Mutations in a minibinder against a Flammeovirga cystatin domain-containing protein

The starting design was an 89-residue minibinder that lay with its strands and loops against the target, a cystatin domain-containing protein from Flammeovirga.

Target sequence: MLFSCDNSNKDTSKNQMEKQVPLVGGWSDSSITPEVKEAVNFIISTMDKPASLKEIISAKSQVVQGMNYEVIFSLEDNSVWTGKVYRDLKGNFTLSKPIEKKVD

Starting binder sequence: QILKLIPALQKAIKEYARENPNADHVYEKDIELEDDNGTLRTYRVLIQRLLNGPGYWNGAIKEIDDPDAPGVNAAYDSKTGEFSVEVIQ

Co-folded model of the target and the binder:
């Protein structure tokens, strides 16, 4: 296959454009907002046994057509959990996937 | 109706980012836009600064009373002025 050398110089411009365009729906770190607290409380309410929150360790959030939250928290028994939830525009939560207990 | 949502969201993100360059909370606001028949419809706008991405913003707009209505998500780089947009159907 023969590619004319006159066209090769134009690839440089496209590389510059790709570097500067942000992706829709990026995840952000989140402070412990009231909504993050509600997300963690919702996750705890789905557990098979009653549980008491000890600490919210970290949170991330993502703007979609509502909000996704990914949270790491500990319970009073010192277990550590991760959860991912969707909060719709009316403030209703659903689990995005089964909650996970961290082994470490 | 999508044709009005994209510029409305882009304007909202640019204005909020200019006025709140250090935002650390998701901004939520309802706006009204006229459809082609002059009927006012209510949309919810969400705007977030990416705390781990300097100058990057994400936003969304959707009609709050119609879950089947299409919406728009956008990403904005305040350093370059560039947007990426995605229509959500």
């Amino acid at each position: 296959m023969l590619f004319s050398c006159d066209n090769s110089n134009k690839d440089t411009s496209k590389n510059q454009m790709e570097k500067q365009v942000p992706l829709v729906g990026g995840w952000s770190d989140s402070s412990i907002t009231p909504e993050v607290k509600e997300a963690v409380n919702f996750i705890i309410s789905t557990m098979d046994k009653p549980a008491s929150l000890k600490e919210i360790i970290s949170a991330k959030s993502q703007v979609v057509q509502g909000m996704n939250y990914e949270v790491i928290f500990s319970l009073e028994d010192n277990s550590v959990w991760t959860g991912k939830v969707y909060r719709d525009l009316k403030g209703n939560f659903t689990l995005s996937k089964p909650i996970e207990k961290k082994v470490d | 109706q999508i044709l009005k949502l994209i510029p409305a969201l882009q304007k909202a993100i640019k204005e909020y980012a200019r006025e709140n360059p250090n935002a650390d909370h998701v901004y939520e606001k309802d706006i009204e836009l006229e459809d082609d028949n002059g009927t006012l419809r209510t949309y919810r706008v969400l705007i977030q600064r990416l705390l781990n991405g300097p100058g990057y913003w994400n936003g969304a707009i959707k009609e709050i009373d119609d879950p089947d209505a299409p919406g728009v998500n956008a990403a904005y780089d305040s350093k370059t002025g560039e947007f990426s947009v995605e229509v959500i159907q």

All structures and outcomes were computed rather than measured, so every effect on binding should be read as a prediction.

Binder Tyr56, Ala75 and Glu86 rested on target Pro22 and Val24, and binder Leu50, Leu51 and Asn52 met Ser28 and Asp29 further along the same target loop. Binder Leu46, Gln48, Lys62 and Asn73 engaged the target stretch from Ser61 to Met67, while binder Arg44 reached target Leu89. Each mutant was built on the best design so far and compared with it.

Mutant 1. Phenylalanine in place of both Asn58 and Gly71, with leucine in place of Ala74, was predicted to weaken binding greatly. The original strand residues had only grazed the target, around Leu23 to Gly26, Val63 and Gln65. The mutant could not be placed reliably, perhaps because the larger side chains crowded a close fit.

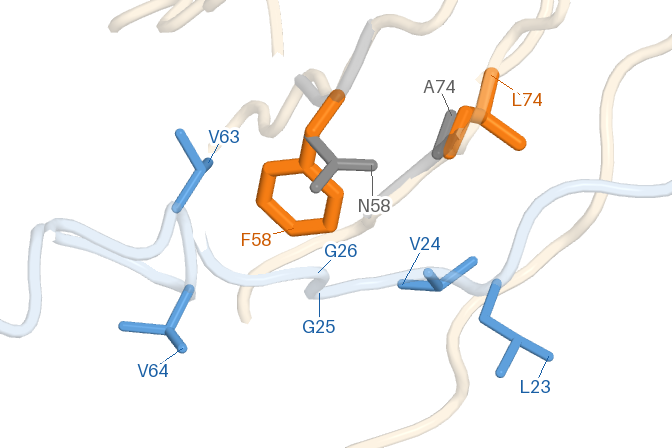
Phenylalanine at 58 and leucine at 74, overlaid on the earlier pose near target Leu23 to Gly26, with old side chains gray, new ones orange and target residues blue. Each close-up shows one of several predicted models, with close polar atoms joined by dashes; the text goes by what most predictions agree on, which may be fewer bonds.

Mutant 2. Glutamate in place of Arg44 and phenylalanine in place of Ile64 gave a design far inferior by the score. Arg44 had packed on target Leu89 and hydrogen-bonded to its backbone, and Ile64 had brushed target Lys90. No dependable pose emerged. Glutamate cannot donate arginine's hydrogen bond, although either mutation could have been responsible.

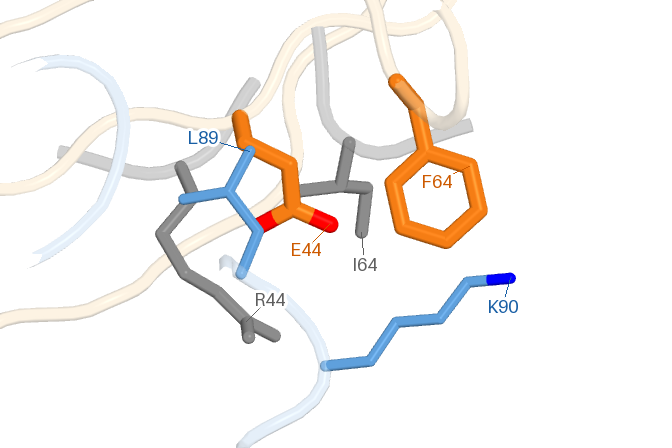
Glutamate at 44 and phenylalanine at 64 near target Leu89 and Lys90.

Mutant 3. With phenylalanine in place of Arg44 and isoleucine in place of Leu46, predicted binding weakened sharply. Phe44 still lay against target Leu89 but lacked the hydrogen bond. Ile46 kept target Val63, Gly66 and Met67 while losing Leu89. A looser hold on Leu89 may have mattered, as may repulsion from binder Glu28 approaching target Glu35.

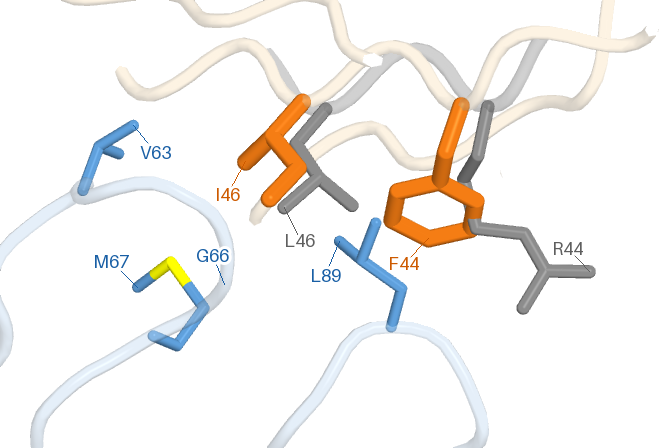
Isoleucine at 46 and phenylalanine at 44 with target Val63, Gly66, Met67 and Leu89.

Mutant 4. Methionine in place of Leu50 was superior by the score and was carried forward. Leucine had packed only on target Ser28, whereas the longer, flexible methionine also covered Gly26 and Trp27, probably following the loop's contour better. Elsewhere, binder Asn58 bonded to the backbone of target Gly25, the backbone of binder Asp24 bonded to target Ser31, and binder Ala75 reached target Leu23.

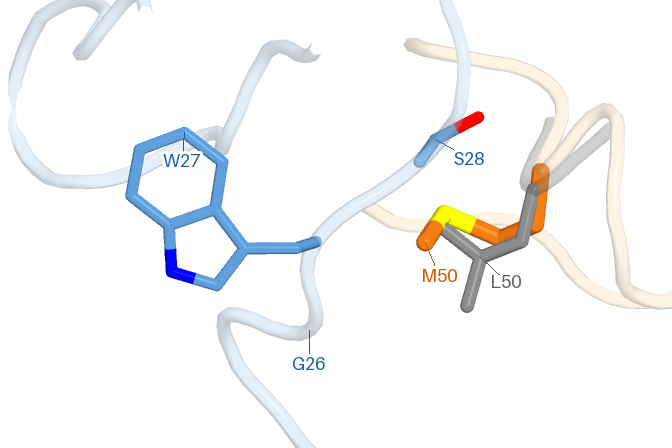
Methionine at 50 beside target Gly26, Trp27 and Ser28.

Mutant 5. Arginine in place of Pro7, together with valine in place of Ile88, was predicted to weaken binding substantially. Helical position 7 had no steady target contact before or after, and valine packed on target Gln65 as isoleucine had. Binder Asn58 lost target Gly25 and Val63, and binder Leu46 traded target Leu89 for Val63. Contacts at the mutated positions did not explain the drop.

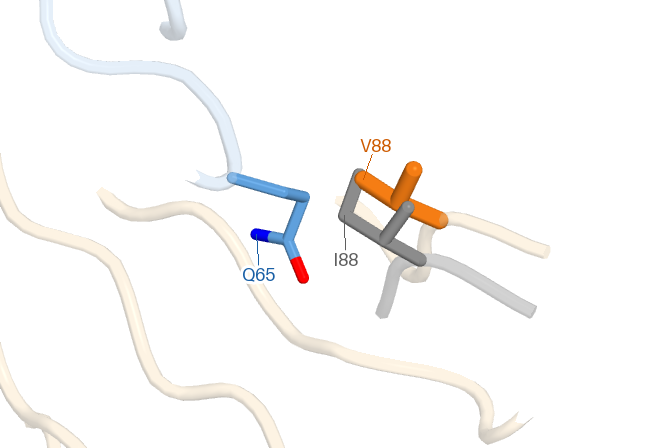
Valine at 88 beside target Gln65.

Mutant 6. Glutamine in place of Asp24 left the score essentially unchanged and was not kept. This loop residue bonded to target Ser31 through its own backbone, which presumably made the side chain unimportant. A new bond from binder Asn52 to the backbone of target Trp27 brought no evident benefit.

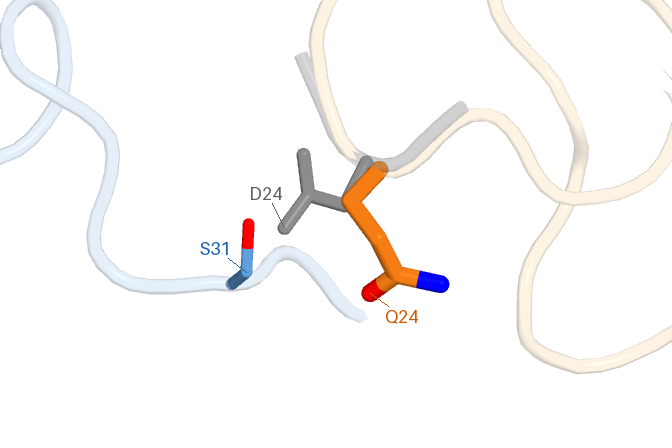
Glutamine at 24 beside target Ser31.

Mutant 7. Tyrosine in place of Ala75, valine in place of Ser84 and phenylalanine in place of Glu86 proved far inferior by the score. Ala75 had sat against target Pro22, Leu23 and Val24, with the other two along the same segment. The modeled complex became uncertain, possibly because aromatic rings filled the space this target loop needed.

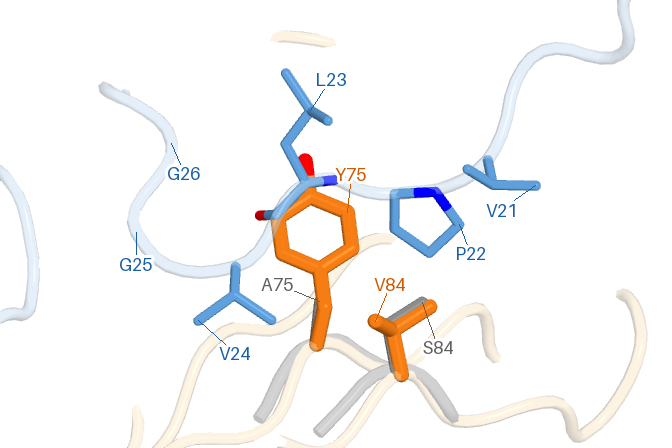
Tyrosine at 75 and valine at 84, overlaid on the earlier pose near target Val21 to Gly26.

Mutant 8. Leucine in place of Asn73 and valine in place of Glu82 scored about level with the best design so far and were not retained. Leu73 gave up hydrogen bonds to target Gln65 and the Val64 backbone, but packed on Val64 as well as Val24. Val82 came just within reach of target Pro22. Nonpolar contact may have offset the lost bonds, which included that of binder Asn58 to target Gly25.

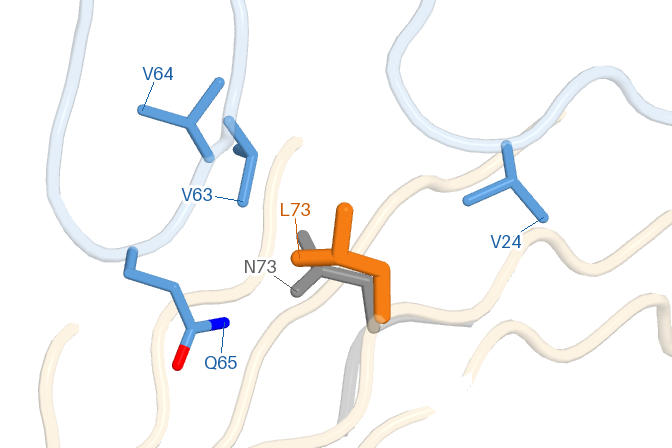
Leucine at 73 among target Val24, Val63, Val64 and Gln65.

Mutant 9. Tyrosine in place of Leu51 was predicted to weaken binding. The backbone bond to target Ser28 and the packing on Asp29 survived, but contact with Ser30 did not, and binder Asn58 lost its bond to target Gly25. The flat ring apparently fitted this loop less well than leucine.

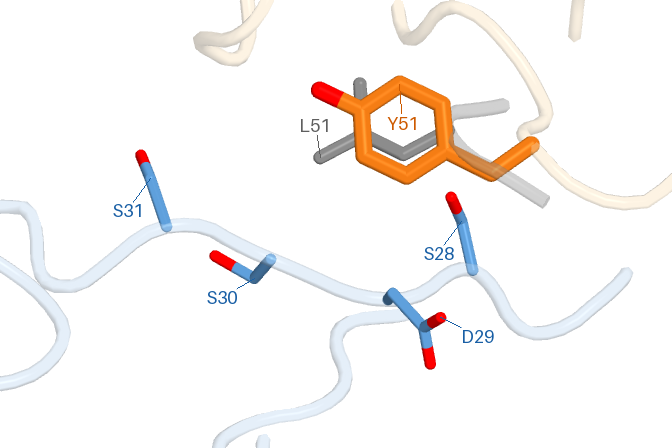
Tyrosine at 51 along target Ser28 to Ser31.

Mutant 10. The mutant with aspartate in place of Glu28 and tryptophan in place of Ala60 was much inferior by the score. Glu28 had lightly touched target Leu89, and Ala60 had lain just off target Val63 to Gln65. No trustworthy binding mode remained. Crowding by tryptophan was the likelier cause, though it was not tested alone.

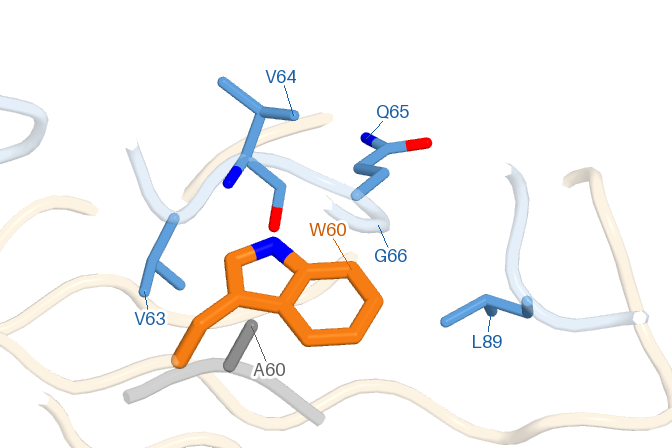
Tryptophan at 60 near target Val63 to Gly66 and Leu89.

Mutant 11. Arginine in place of Gln48, with valine in place of both Glu82 and Ile88, was predicted to strengthen binding, and all three were carried forward. Arg48 kept glutamine's contacts with target Ser61 and Val63 and added hydrogen bonds to the backbones of Asp29 and Ser61, as suits a long side chain rich in donors. Val82 packed on target Pro22, and Val88 stayed on target Gln65. Binder Asn58 gained a bond to target Gly26, while binder Met50 left target Trp27. This comparison could not apportion the credit.

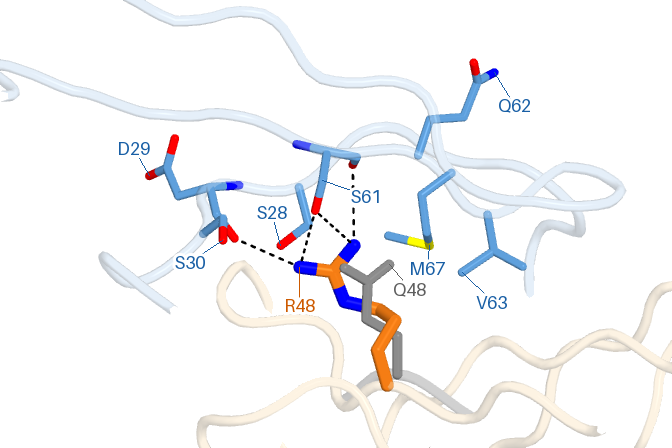
Arginine at 48 with target Ser28 to Ser30 and Ser61 to Val63.

Mutant 12. Valine in place of Asn58 greatly weakened predicted binding. The asparagine had hydrogen-bonded to the backbone of target Leu23, Gly25 and Gly26 and packed on Val63. With valine, whose side chain cannot form such bonds, the binder had no reliable placement. This lone mutation suggested that the amide anchored the target's glycine-containing loop.

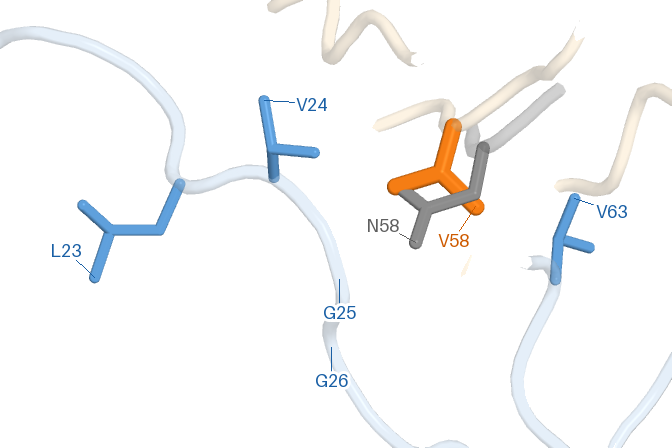
Valine at 58 near target Leu23 to Gly26 and Val63.

Mutant 13. Serine in place of Met50, leucine in place of Ala74 and histidine in place of Phe83 were together far inferior by the score. Met50 had covered target Gly26 and Ser28, whereas Ala74 and Phe83 had only skimmed target Val24 and Pro22, respectively. The pose was left unresolved. Lost packing at 50 or disturbed binder strands could each have contributed.

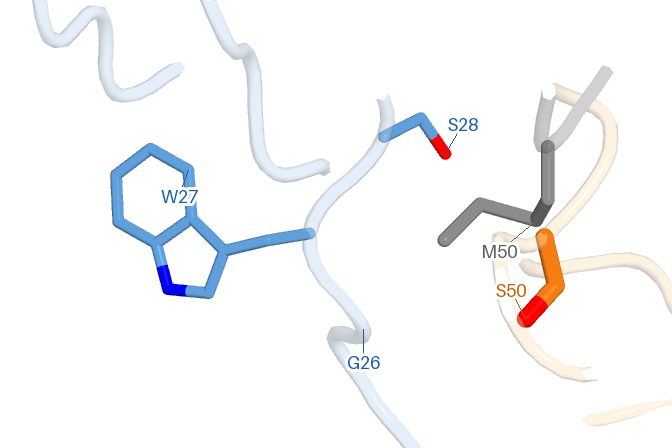
Serine at 50 near target Gly26, Trp27 and Ser28.

Mutant 14. Weaker binding was predicted for glutamine in place of Lys62 combined with methionine in place of Glu86. Gln62 still packed on target Gln65 and Leu89, and Met86 made fuller contact with target Val24. However, binder Val82 and Ser84 left target Pro22, and binder Asn73 no longer packed on target Val64, so the cost may have arisen indirectly.

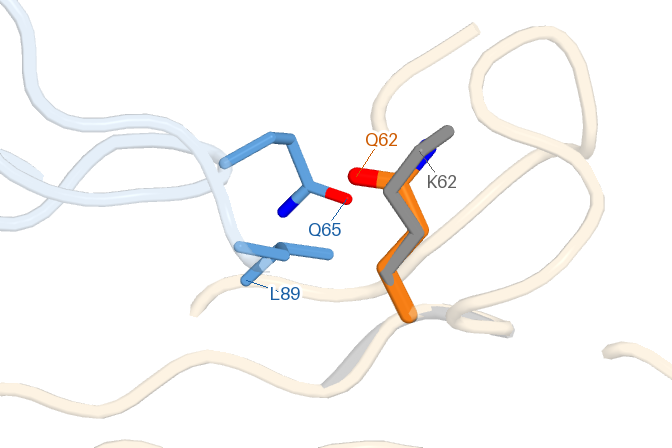
Glutamine at 62 with target Gln65 and Leu89, the earlier binder overlaid on the new pose.

Mutant 15. Tyrosine in place of both Ala60 and Lys62, with valine in place of Asn73, was markedly inferior by the score. All three positions had faced the target's Val63 to Gln65 segment, to which Asn73 had hydrogen-bonded. The binder found no convincing pose. As in mutant 10, a large ring at 60 was a plausible but unproven cause.

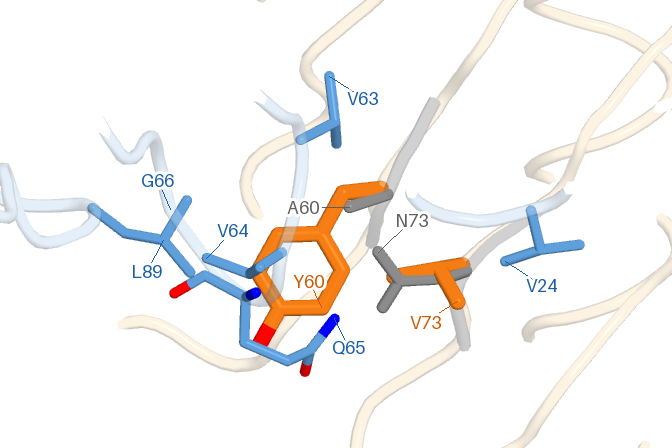
Valine at 73 and tyrosine at 60, overlaid on the earlier pose near target Val24 and Val63 to Gly66.

Mutant 16. Leucine in place of Ala74, methionine in place of Ala75 and threonine in place of Val85 were predicted to weaken binding severely. Where Ala75 had packed on target Pro22 to Val24, methionine merely brushed Leu23, and positions 74 and 85 lost their light contact with Val24. Binder Asn58 also lost its bonds to target Leu23 and Gly26. The added bulk probably pushed this loop away.

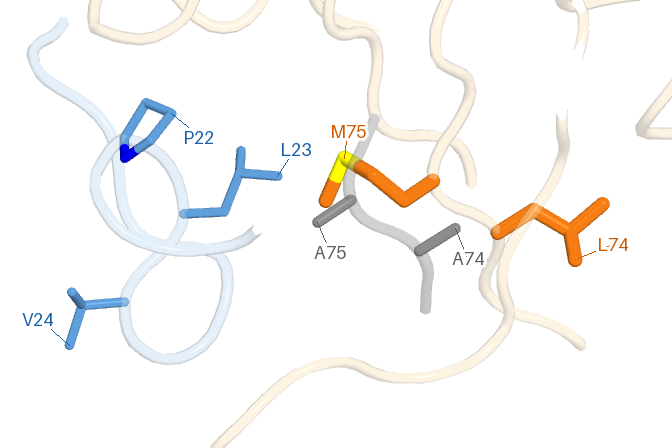
Methionine at 75 and leucine at 74 near target Pro22, Leu23 and Val24.

Mutant 17. Aspartate in place of both Lys62 and Glu86 made the design inferior by the score. Asp86 packed on target Val24, but Asp62 kept only target Gln65 and lost Leu89, as might be expected of a short, charged side chain. Binder Leu46 left Leu89 too, and binder Asn58 and Asn73 lost contacts with target Val63.

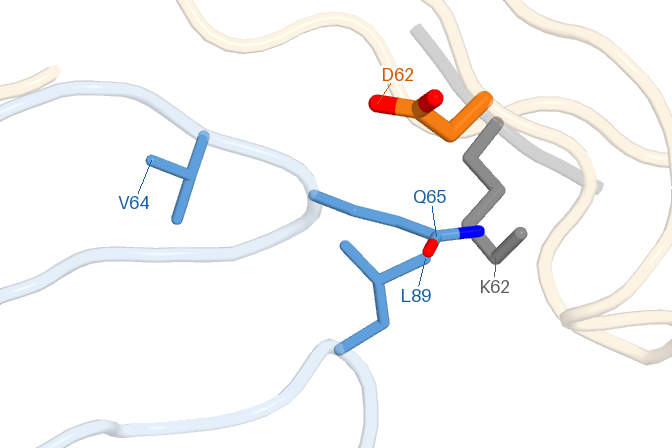
Aspartate at 62 near target Val64, Gln65 and Leu89.

Mutant 18. Lysine in place of Pro54 and tryptophan in place of Lys62 were predicted to strengthen binding, and both were kept. Loop position 54 made no steady target contact either way. Trp62 preserved the packing on target Gln65 and Leu89 and added a hydrogen bond to the Val64 backbone, while the backbone of binder Pro67 bonded to Gln65. Binder Asn73 lost its bonds to the target backbone, and binder Leu46 left Leu89. The indole, offering both a broad face and a donor, was the likelier source of the gain, but was not isolated.

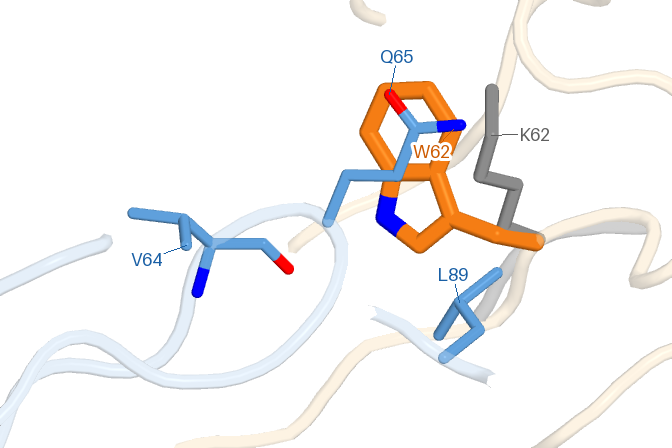
Tryptophan at 62 with target Val64, Gln65 and Leu89.

Mutant 19. Glutamine in place of Arg48, a reversion, was inferior by the score. It retained a bond to target Ser61 and packing on Val63, but lost the bonds to Ser28 and to the backbones of Asp29 and Ser61. Binder Asn58 also let go of target Gly25 and Gly26. This single mutation showed that arginine itself helped, probably by bridging the target's loop and strand.

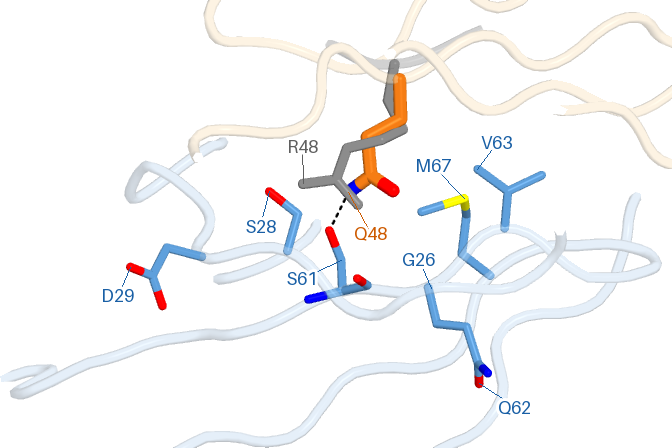
Glutamine at 48 near target Ser28, Asp29 and Ser61 to Val63.

Mutant 18 was the best design overall, with a confidently modeled interface, and was far superior to the start by the score. It carried Arg48, Met50, Lys54, Trp62, Val82 and Val88.

Final binder sequence: QILKLIPALQKAIKEYARENPNADHVYEKDIELEDDNGTLRTYRVLIRRMLNGKGYWNGAIWEIDDPDAPGVNAAYDSKTGVFSVEVVQ

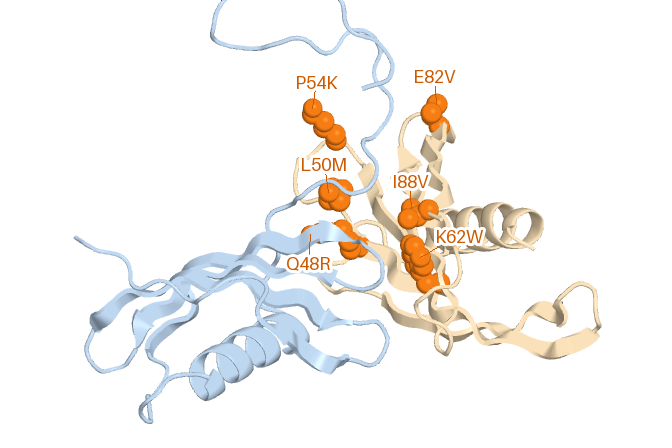
The final complex, with the target pale blue, the binder pale orange and side chains differing from the start as orange spheres.

The predictions favored a binder that hydrogen-bonded to exposed target backbone and packed closely around those bonds. Single mutations supported asparagine at 58 for target Leu23, Gly25 and Gly26, arginine at 48 to span target Ser28, Asp29 and Ser61, flexible methionine at 50 over target Gly26 and Ser28, and leucine rather than tyrosine at 51. Combined mutations pointed, less firmly, to tryptophan at 62 for target Val64, Gln65 and Leu89, arginine at 44 for Leu89, leucine at 46 against target Gly66 and Met67, and a small alanine at 75 against target Pro22 to Val24. The predictions argued against a nonpolar residue at 58. They also disfavored mutants with added bulk at 60, 74 or 75, or a shorter polar side chain at 62, although those changes were only tested alongside others.